The target was the bacterial glycine cleavage system H protein, a carrier of intermediates in glycine breakdown. Its binding site combined helices, loops and short stretches of strand, with acidic side chains lying among hydrophobic ones.

Target sequence: MKFTDSHEWIEIESNQTGIVGVSIFAQKELGDVVYVELPTIGKQVNEGQEVAVLESTKAAADVYSPVSGTIIAVNEMLNKAPELINQSPEKDGWIFKIGLSNPAELDLLMDSTEYQAMLNGA

Starting minibinder, 71 residues: SEAVFPELEAFLRAHGFPEEAVQALRRFRAGSDAGRDRLRRIFAEYKPRLSPADRIRYRMLWQQSLRVRNQ

Modelled complex:
Amino acid sequence: MKFTDSHEWIEIESNQTGIVGVSIFAQKELGDVVYVELPTIGKQVNEGQEVAVLESTKAAADVYSPVSGTIIAVNEMLNKAPELINQSPEKDGWIFKIGLSNPAELDLLMDSTEYQAMLNGA
Amino acid sequence: SEAVFPELEAFLRAHGFPEEAVQALRRFRAGSDAGRDRLRRIFAEYKPRLSPADRIRYRMLWQQSLRVRNQ
């Protein structure tokens, strides 16, 4: 699992496919998620581009893509159960799947140890 | 904020990156995909020379610069 400084995670599911969501830290900071604006399947996105919006009782937050690619799936359960992002942020609360157009972009992401060090101010 | 670009340039200079890296950053800031890709390649070469903390610092600046350029 790799992380961004805006608290997205990506997990490589199969050859050139990644699953994207928000970290445990991100959902704690955001609060109870009540609505998710999901991306359109087939959309091409750049590394660092806004892809989705999470709306909570406290705030709204953009979800940025960790990598460049094409949106190939969205978690439709979030339309009915957006609280999955709070209950299972790093598993069932996944937001979209992306077909990677440039796998080398993964090398610029943080592993779990580096991400935890960033959270602790190291 | 646009302040990320001078910070990233200062980082490159402080850590002995070649002038090509600074030029690639400036082209990236101006919208060049080739500049972005060249800077990635130069960073991959220089990454083993950086401390773990400096690698984290670079990644944070890089990710911020992508968001600014894409806005």

All structures, and all gains or losses in binding, were computed rather than measured.

The starting binder met the target through helices 3 and 4. Each round made substitutions in the baseline, the best binder so far, and was ranked against it.

## Round 1: positions 47, 56 and 67

The first variant combined p.Lys47Tyr in helix 3 with p.Ile56Leu and p.Arg67Asn in helix 4. Lys47 had grazed target Asp107, Ile56 had rested against target Glu114, and Arg67 had paired with target Asp5 while leaning on target Tyr64.

It ranked lower and could not be placed reliably on the target. Losing the Arg67 salt bridge may have contributed.

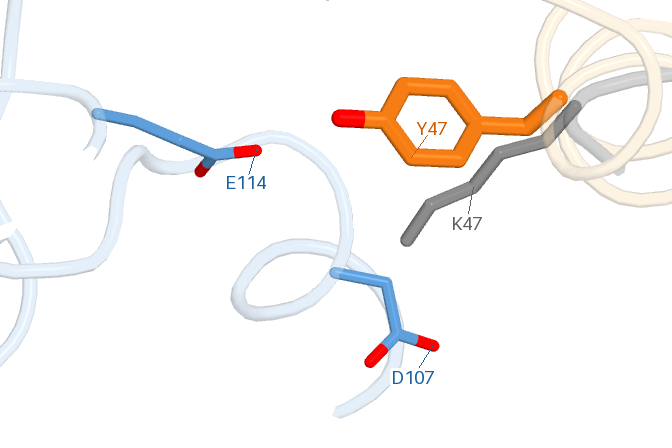
Substitution p.Lys47Tyr is overlaid on the earlier pose, with the old side chain gray, the new one orange, and target Asp107 and Glu114 blue. In every panel, a dashed line is a polar contact in that particular model; the text follows the consensus of the predictions, so the two can differ.

## Round 2: positions 59 and 66

Helix 4 received p.Arg59Met and p.Leu66Tyr. Arg59 had lain along target Leu108, Leu109 and Met110 and formed a salt bridge with target Glu114. Leu66 had covered target Glu47 and Gly48.

The pair ranked lower, leaving the start as baseline. No dependable complex emerged to show which substitution was responsible.

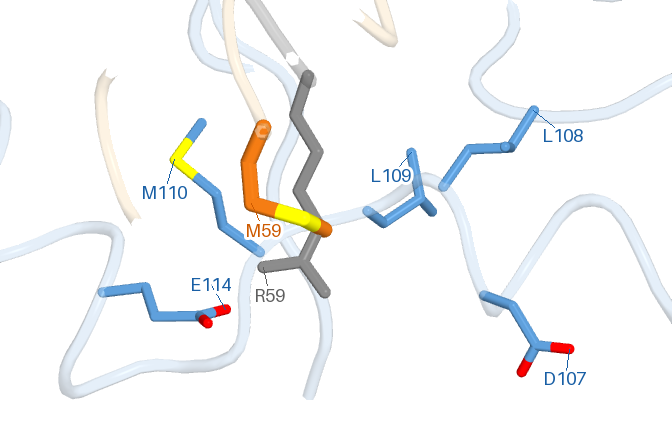
Substitution p.Arg59Met is shown with target Leu108, Leu109, Met110 and Glu114.

## Round 3: positions 43 and 44

Next came p.Phe43Leu and p.Ala44Ile in helix 3. Phe43 had contacted target Leu108, whereas Ala44 had no lasting partner on the target.

This variant ranked far higher and became the baseline. Leu43 still met target Leu108, and Ile44 reached target Ala104, Asp107 and Leu108. The larger side chain at 44 plausibly buried surface that alanine left open, although neither substitution was tested alone. Meanwhile, binder Trp62 lost its hydrogen bond to target Glu47, and binder Gln63 its packing against target Asp5.

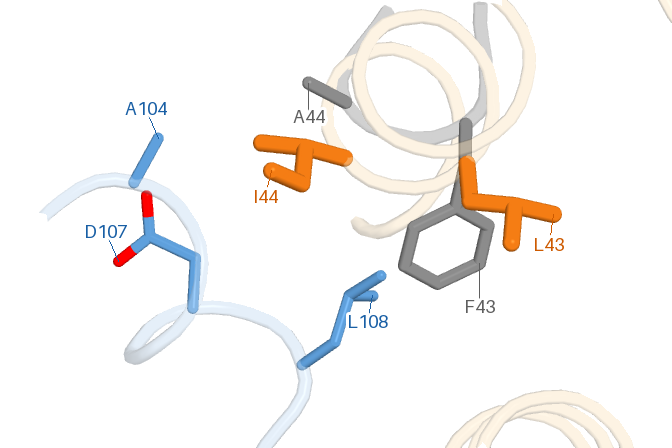
Substitutions p.Ala44Ile and p.Phe43Leu appear with target Ala104, Asp107 and Leu108.

## Round 4: positions 41, 55 and 63

This round joined p.Arg41Glu in helix 3 to p.Arg55Lys and p.Gln63Arg in helix 4. Arg41 had made no consistent target contact, and Arg55 had brushed target Glu114. Gln63 had touched target Thr4 and hydrogen-bonded to the target backbone at Asp5 and Leu108.

The design ranked higher, and all three were carried forward. Glu41 and Lys55 stayed peripheral, while Arg63 lay against target Thr4 and Pro66 and bonded to the target backbone at Ser65 and Pro66. Binder Trp62 regained its bond to target Glu47. Arginine's longer reach toward that loop may have helped, but its effect was not isolated.

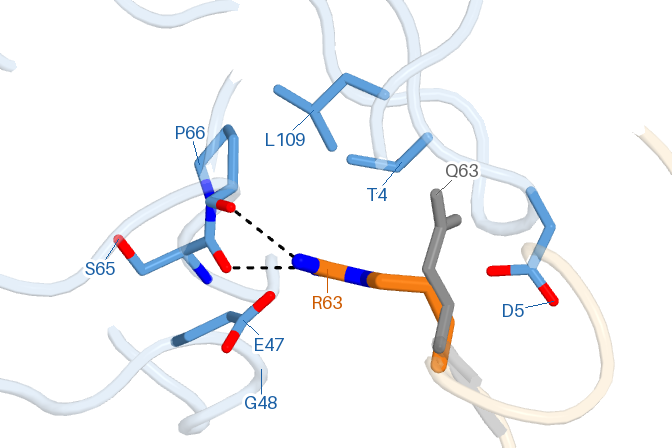
Substitution p.Gln63Arg is drawn with target Thr4, Asp5, Ser65 and Pro66.

## Round 5: positions 40, 66 and 71

The substitutions were p.Arg40Leu, p.Leu66Gly and p.Gln71Phe. Arg40, in helix 3, had formed salt bridges with target Glu47 and Glu105. Leu66 had touched target Glu47, and the terminal Gln71 had hydrogen-bonded to target Glu50.

The result ranked far lower, and its placement was uncertain. Leucine cannot pair with acids and glycine tends to destabilize helices, so either could have hurt.

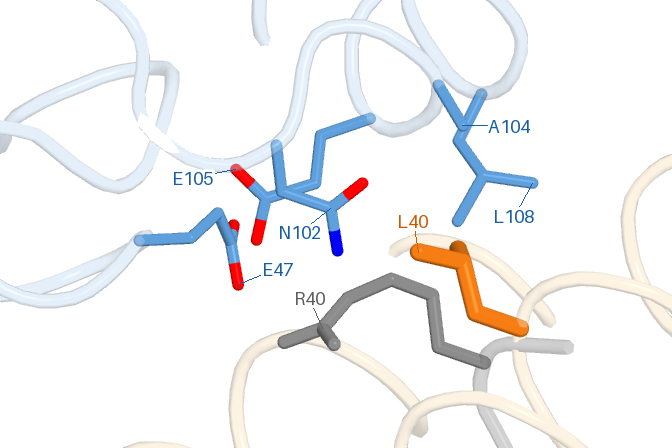
Substitution p.Arg40Leu is shown with target Glu47, Glu105 and Leu108.

## Round 6: position 62

A lone substitution, p.Trp62Ile, replaced the helix 4 tryptophan that had spanned target Glu47 and Leu108, hydrogen-bonding to the former.

This ranked far lower, with no trustworthy bound structure. Isoleucine is hydrophobic too, which suggested that the indole's breadth, its hydrogen bond, or both mattered here.

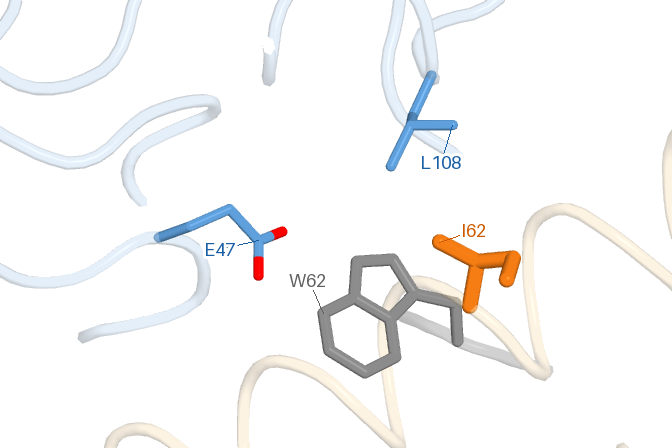
Substitution p.Trp62Ile appears with target Glu47 and Leu108.

## Round 7: positions 44, 66 and 67

Here p.Ile44Arg accompanied p.Leu66Ala and p.Arg67Tyr. Ile44 had covered target Ala104, Asp107 and Leu108, Leu66 had met target Glu47, and Arg67 had engaged target Asp5 and Tyr64.

The trio ranked far lower and left the binding mode unresolved. Possible costs included a charge on a largely nonpolar patch, reduced packing and a missing salt bridge.

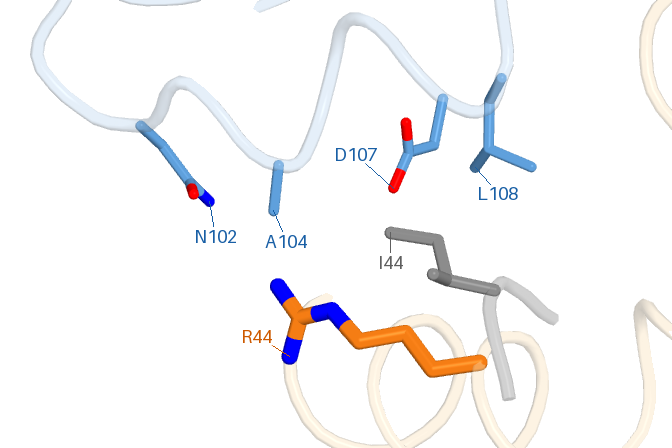
Substitution p.Ile44Arg is overlaid on the earlier pose with target Ala104, Asp107 and Leu108.

## Round 8: positions 36, 40 and 66

This variant carried p.Arg36Glu, p.Arg40Ala and p.Leu66Tyr. Arg36, in helix 3, had skimmed target Asn46. Arg40 had bridged target Glu47 and Glu105, with Leu66 also against the former.

It ranked far lower, and no convincing complex was modelled. Removing two positive charges and adding a negative one probably suited this acidic surface poorly.

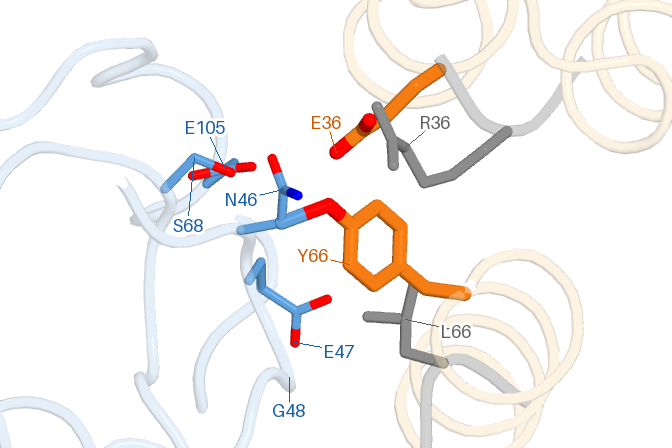
Substitutions p.Leu66Tyr and p.Arg36Glu appear with target Asn46, Glu47 and Gly48.

## Round 9: positions 40 and 62

Substitutions p.Arg40Thr and p.Trp62Glu changed two partners of target Glu47. Arg40 had also paired with target Glu105, and Trp62 had rested on target Leu108.

The design ranked far lower, its orientation in doubt. Beyond losing the indole and the salt bridges, it may have suffered repulsion between binder Glu62 and target Glu47.

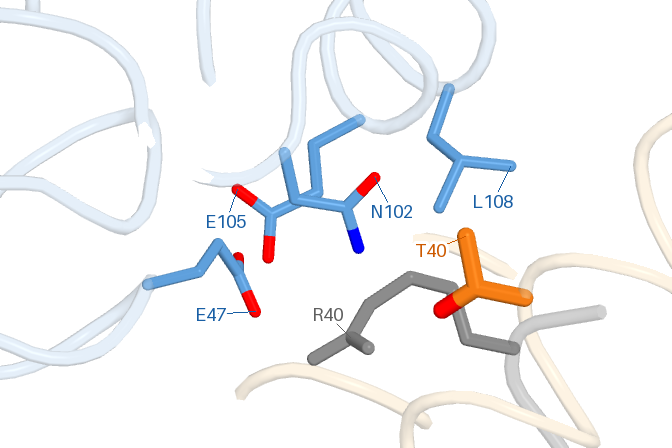
Substitution p.Arg40Thr is drawn with target Glu47 and Glu105.

## Round 10: positions 44, 56 and 71

The next set was p.Ile44Met, p.Ile56Leu and p.Gln71Tyr. Ile44 had occupied the patch around target Leu108, Ile56 had contacted target Glu114 and Met118, and Gln71 had bonded to target Glu50.

A far lower ranking followed, without reliable contacts to explain it. Both isoleucine replacements were hydrophobic, so shape may have mattered, as may the change at the terminus.

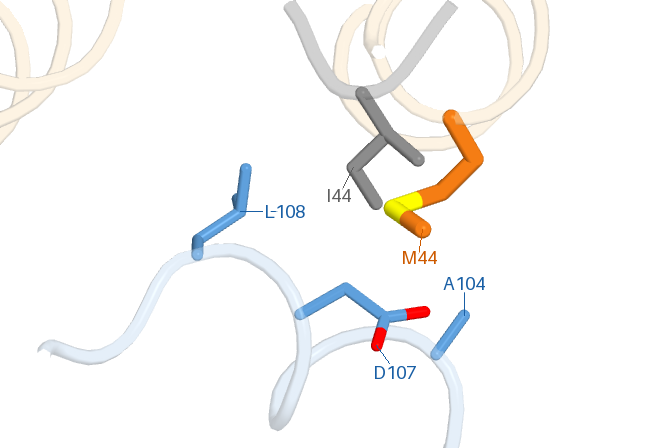
Substitution p.Ile44Met is shown with target Ala104, Asp107 and Leu108.

## Round 11: positions 47 and 66

This round paired p.Lys47Arg with p.Leu66Glu. Lys47 had hydrogen-bonded to the backbone of target Asp107, and Leu66 had leaned on target Glu47.

Together they ranked far lower and gave no clear bound arrangement. Setting one glutamate beside another was a plausible cause, though the bulkier arginine could not be excluded.

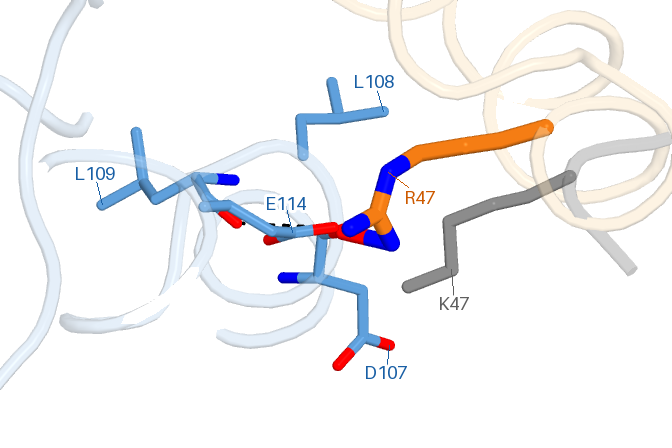
Substitution p.Lys47Arg appears with target Asp107, Leu108 and Glu114.

## Round 12: positions 36 and 59

The binder received p.Arg36Tyr and p.Arg59Glu. Arg36 had only grazed target Asn46. Arg59 had bonded to the target backbone at Asp107 and Leu109, lain across target Leu108 and Leu109, and paired with target Glu114.

This combination ranked far lower and could not be positioned with confidence. Glutamate near target Asp107 and Glu114 may have been repelled.

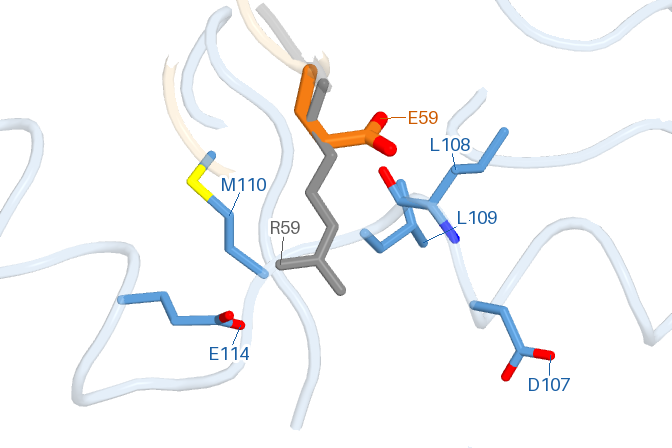
Substitution p.Arg59Glu is overlaid on the earlier pose with target Asp107, Leu109 and Glu114.

## Round 13: positions 44 and 58

Substitutions p.Ile44Ser and p.Tyr58Met altered two neighbours of target Leu108, one on each contacting helix. Ile44 had also covered target Ala104 and Asp107.

The variant ranked lower. Ser44 merely brushed target Asp107 and Leu108, and Met58 scarcely reached the latter. The smaller side chains probably left this patch less well buried.

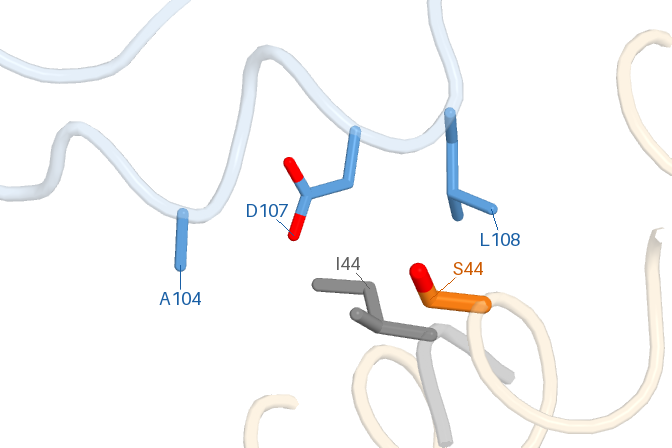
Substitution p.Ile44Ser is drawn with target Ala104, Asp107 and Leu108.

## Round 14: positions 36, 43 and 44

Helix 3 took p.Arg36Lys, p.Leu43Met and p.Ile44Leu. Arg36 had skimmed target Asn46, Leu43 had met target Leu108, and Ile44 had spanned target Ala104, Asp107 and Leu108.

Although conservative, the set ranked far lower. Lys36 and Met43 held no persistent target contact, Leu44 missed target Ala104, and binder Trp62 lost its hydrogen bond. The fit seemed to depend on side-chain shape as well as hydrophobicity.

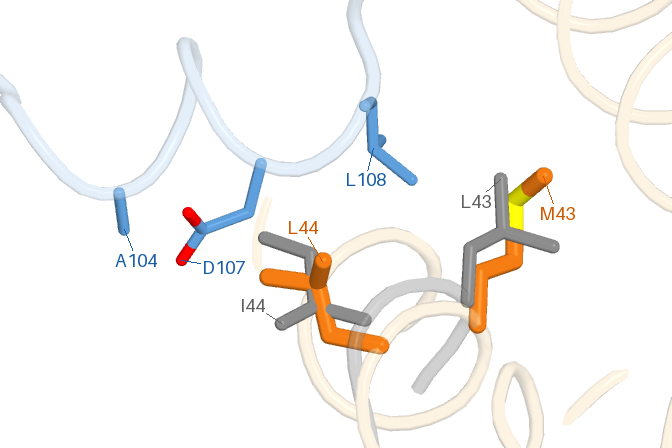
Substitutions p.Ile44Leu and p.Leu43Met appear with target Ala104, Asp107 and Leu108.

## Round 15: positions 40, 59 and 70

This variant combined p.Arg40Trp, p.Arg59Met and p.Asn70Phe. Arg40 had paired with target Glu47 and Glu105, and Arg59 with target Glu114. Asn70, in helix 4, had lightly touched target Glu47, Gly48 and Gln49.

It ranked far lower, so the round 4 baseline stood. Trp40 lay against target Asn102, Ala104, Glu105 and Leu108, Met59 against target Leu108, Leu109 and Met110, and Phe70 against target Asn46. The new packing perhaps failed to repay the loss of Arg40's salt bridges and of binder Ile44's contact with target Ala104.

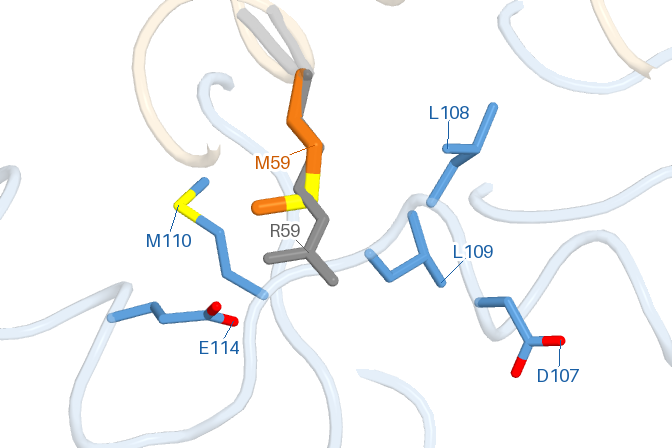
Substitution p.Arg59Met is shown with target Leu108, Leu109, Met110 and Glu114.

## Round 16: position 59

On its own, p.Arg59Ile replaced the arginine that had covered target Leu108 and Leu109, bonded to the nearby target backbone and paired with target Glu114.

The design ranked higher and became the baseline. Ile59 gave up the polar bonds and nestled against target Leu108, Leu109 and Met110, while binder Arg63 gained contact with target Leu109. A compact nonpolar side chain may have covered this stretch without the cost of stripping water from a charge. Methionine had reached the same residues in round 15, but was only ever tested alongside other substitutions.

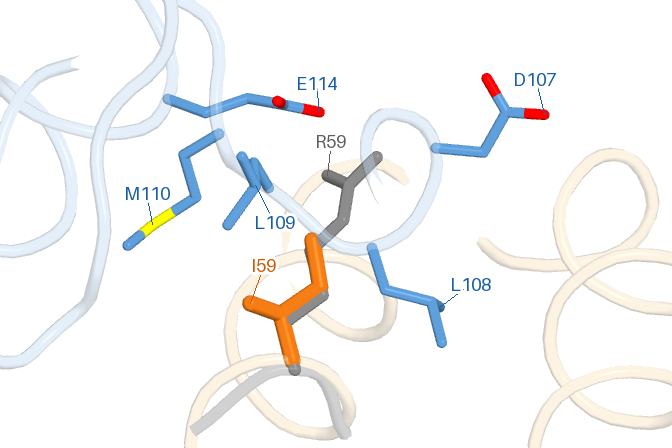
Substitution p.Arg59Ile appears with target Leu108, Leu109, Met110 and Glu114.

## What the predictions favored

The round 16 design was best overall and ranked far higher than the start, with a confidently predicted interface. It carried p.Arg41Glu, p.Phe43Leu, p.Ala44Ile, p.Arg55Lys, p.Arg59Ile and p.Gln63Arg.

Final sequence: SEAVFPELEAFLRAHGFPEEAVQALRRFRAGSDAGRDRLREILIEYKPRLSPADKIRYIMLWRQSLRVRNQ

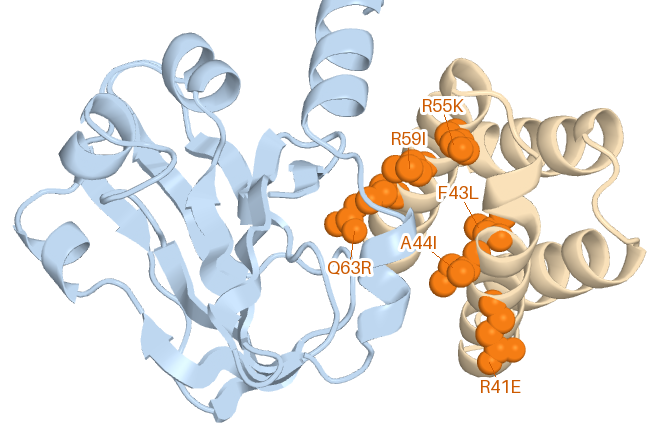
The final complex shows the target in pale blue, the binder in pale orange, and side chains differing from the start as orange spheres.

The predictions favored enclosing target Leu108 with well-fitted aliphatic and aromatic side chains: binder Leu43, Ile44, Tyr58, Ile59 and Trp62. Binder Ile56 and Met60 extended the packing to target Met118, and binder Leu66 covered target Glu47 and Gly48. Around this core, positive side chains were preferred, with binder Arg40 facing target Glu47 and Glu105, binder Arg67 facing target Asp5, and binder Lys47 and Arg63 bonding to the target backbone.

Only the preferences for Ile59 and Trp62 rested on single substitutions, so the others were less certain. The changes to avoid, judging by predicted binding, were replacing Trp62 or Arg40, shrinking or reshaping Ile44 or Leu66, and placing acids at binder positions 59, 62 or 66, opposite the target's own.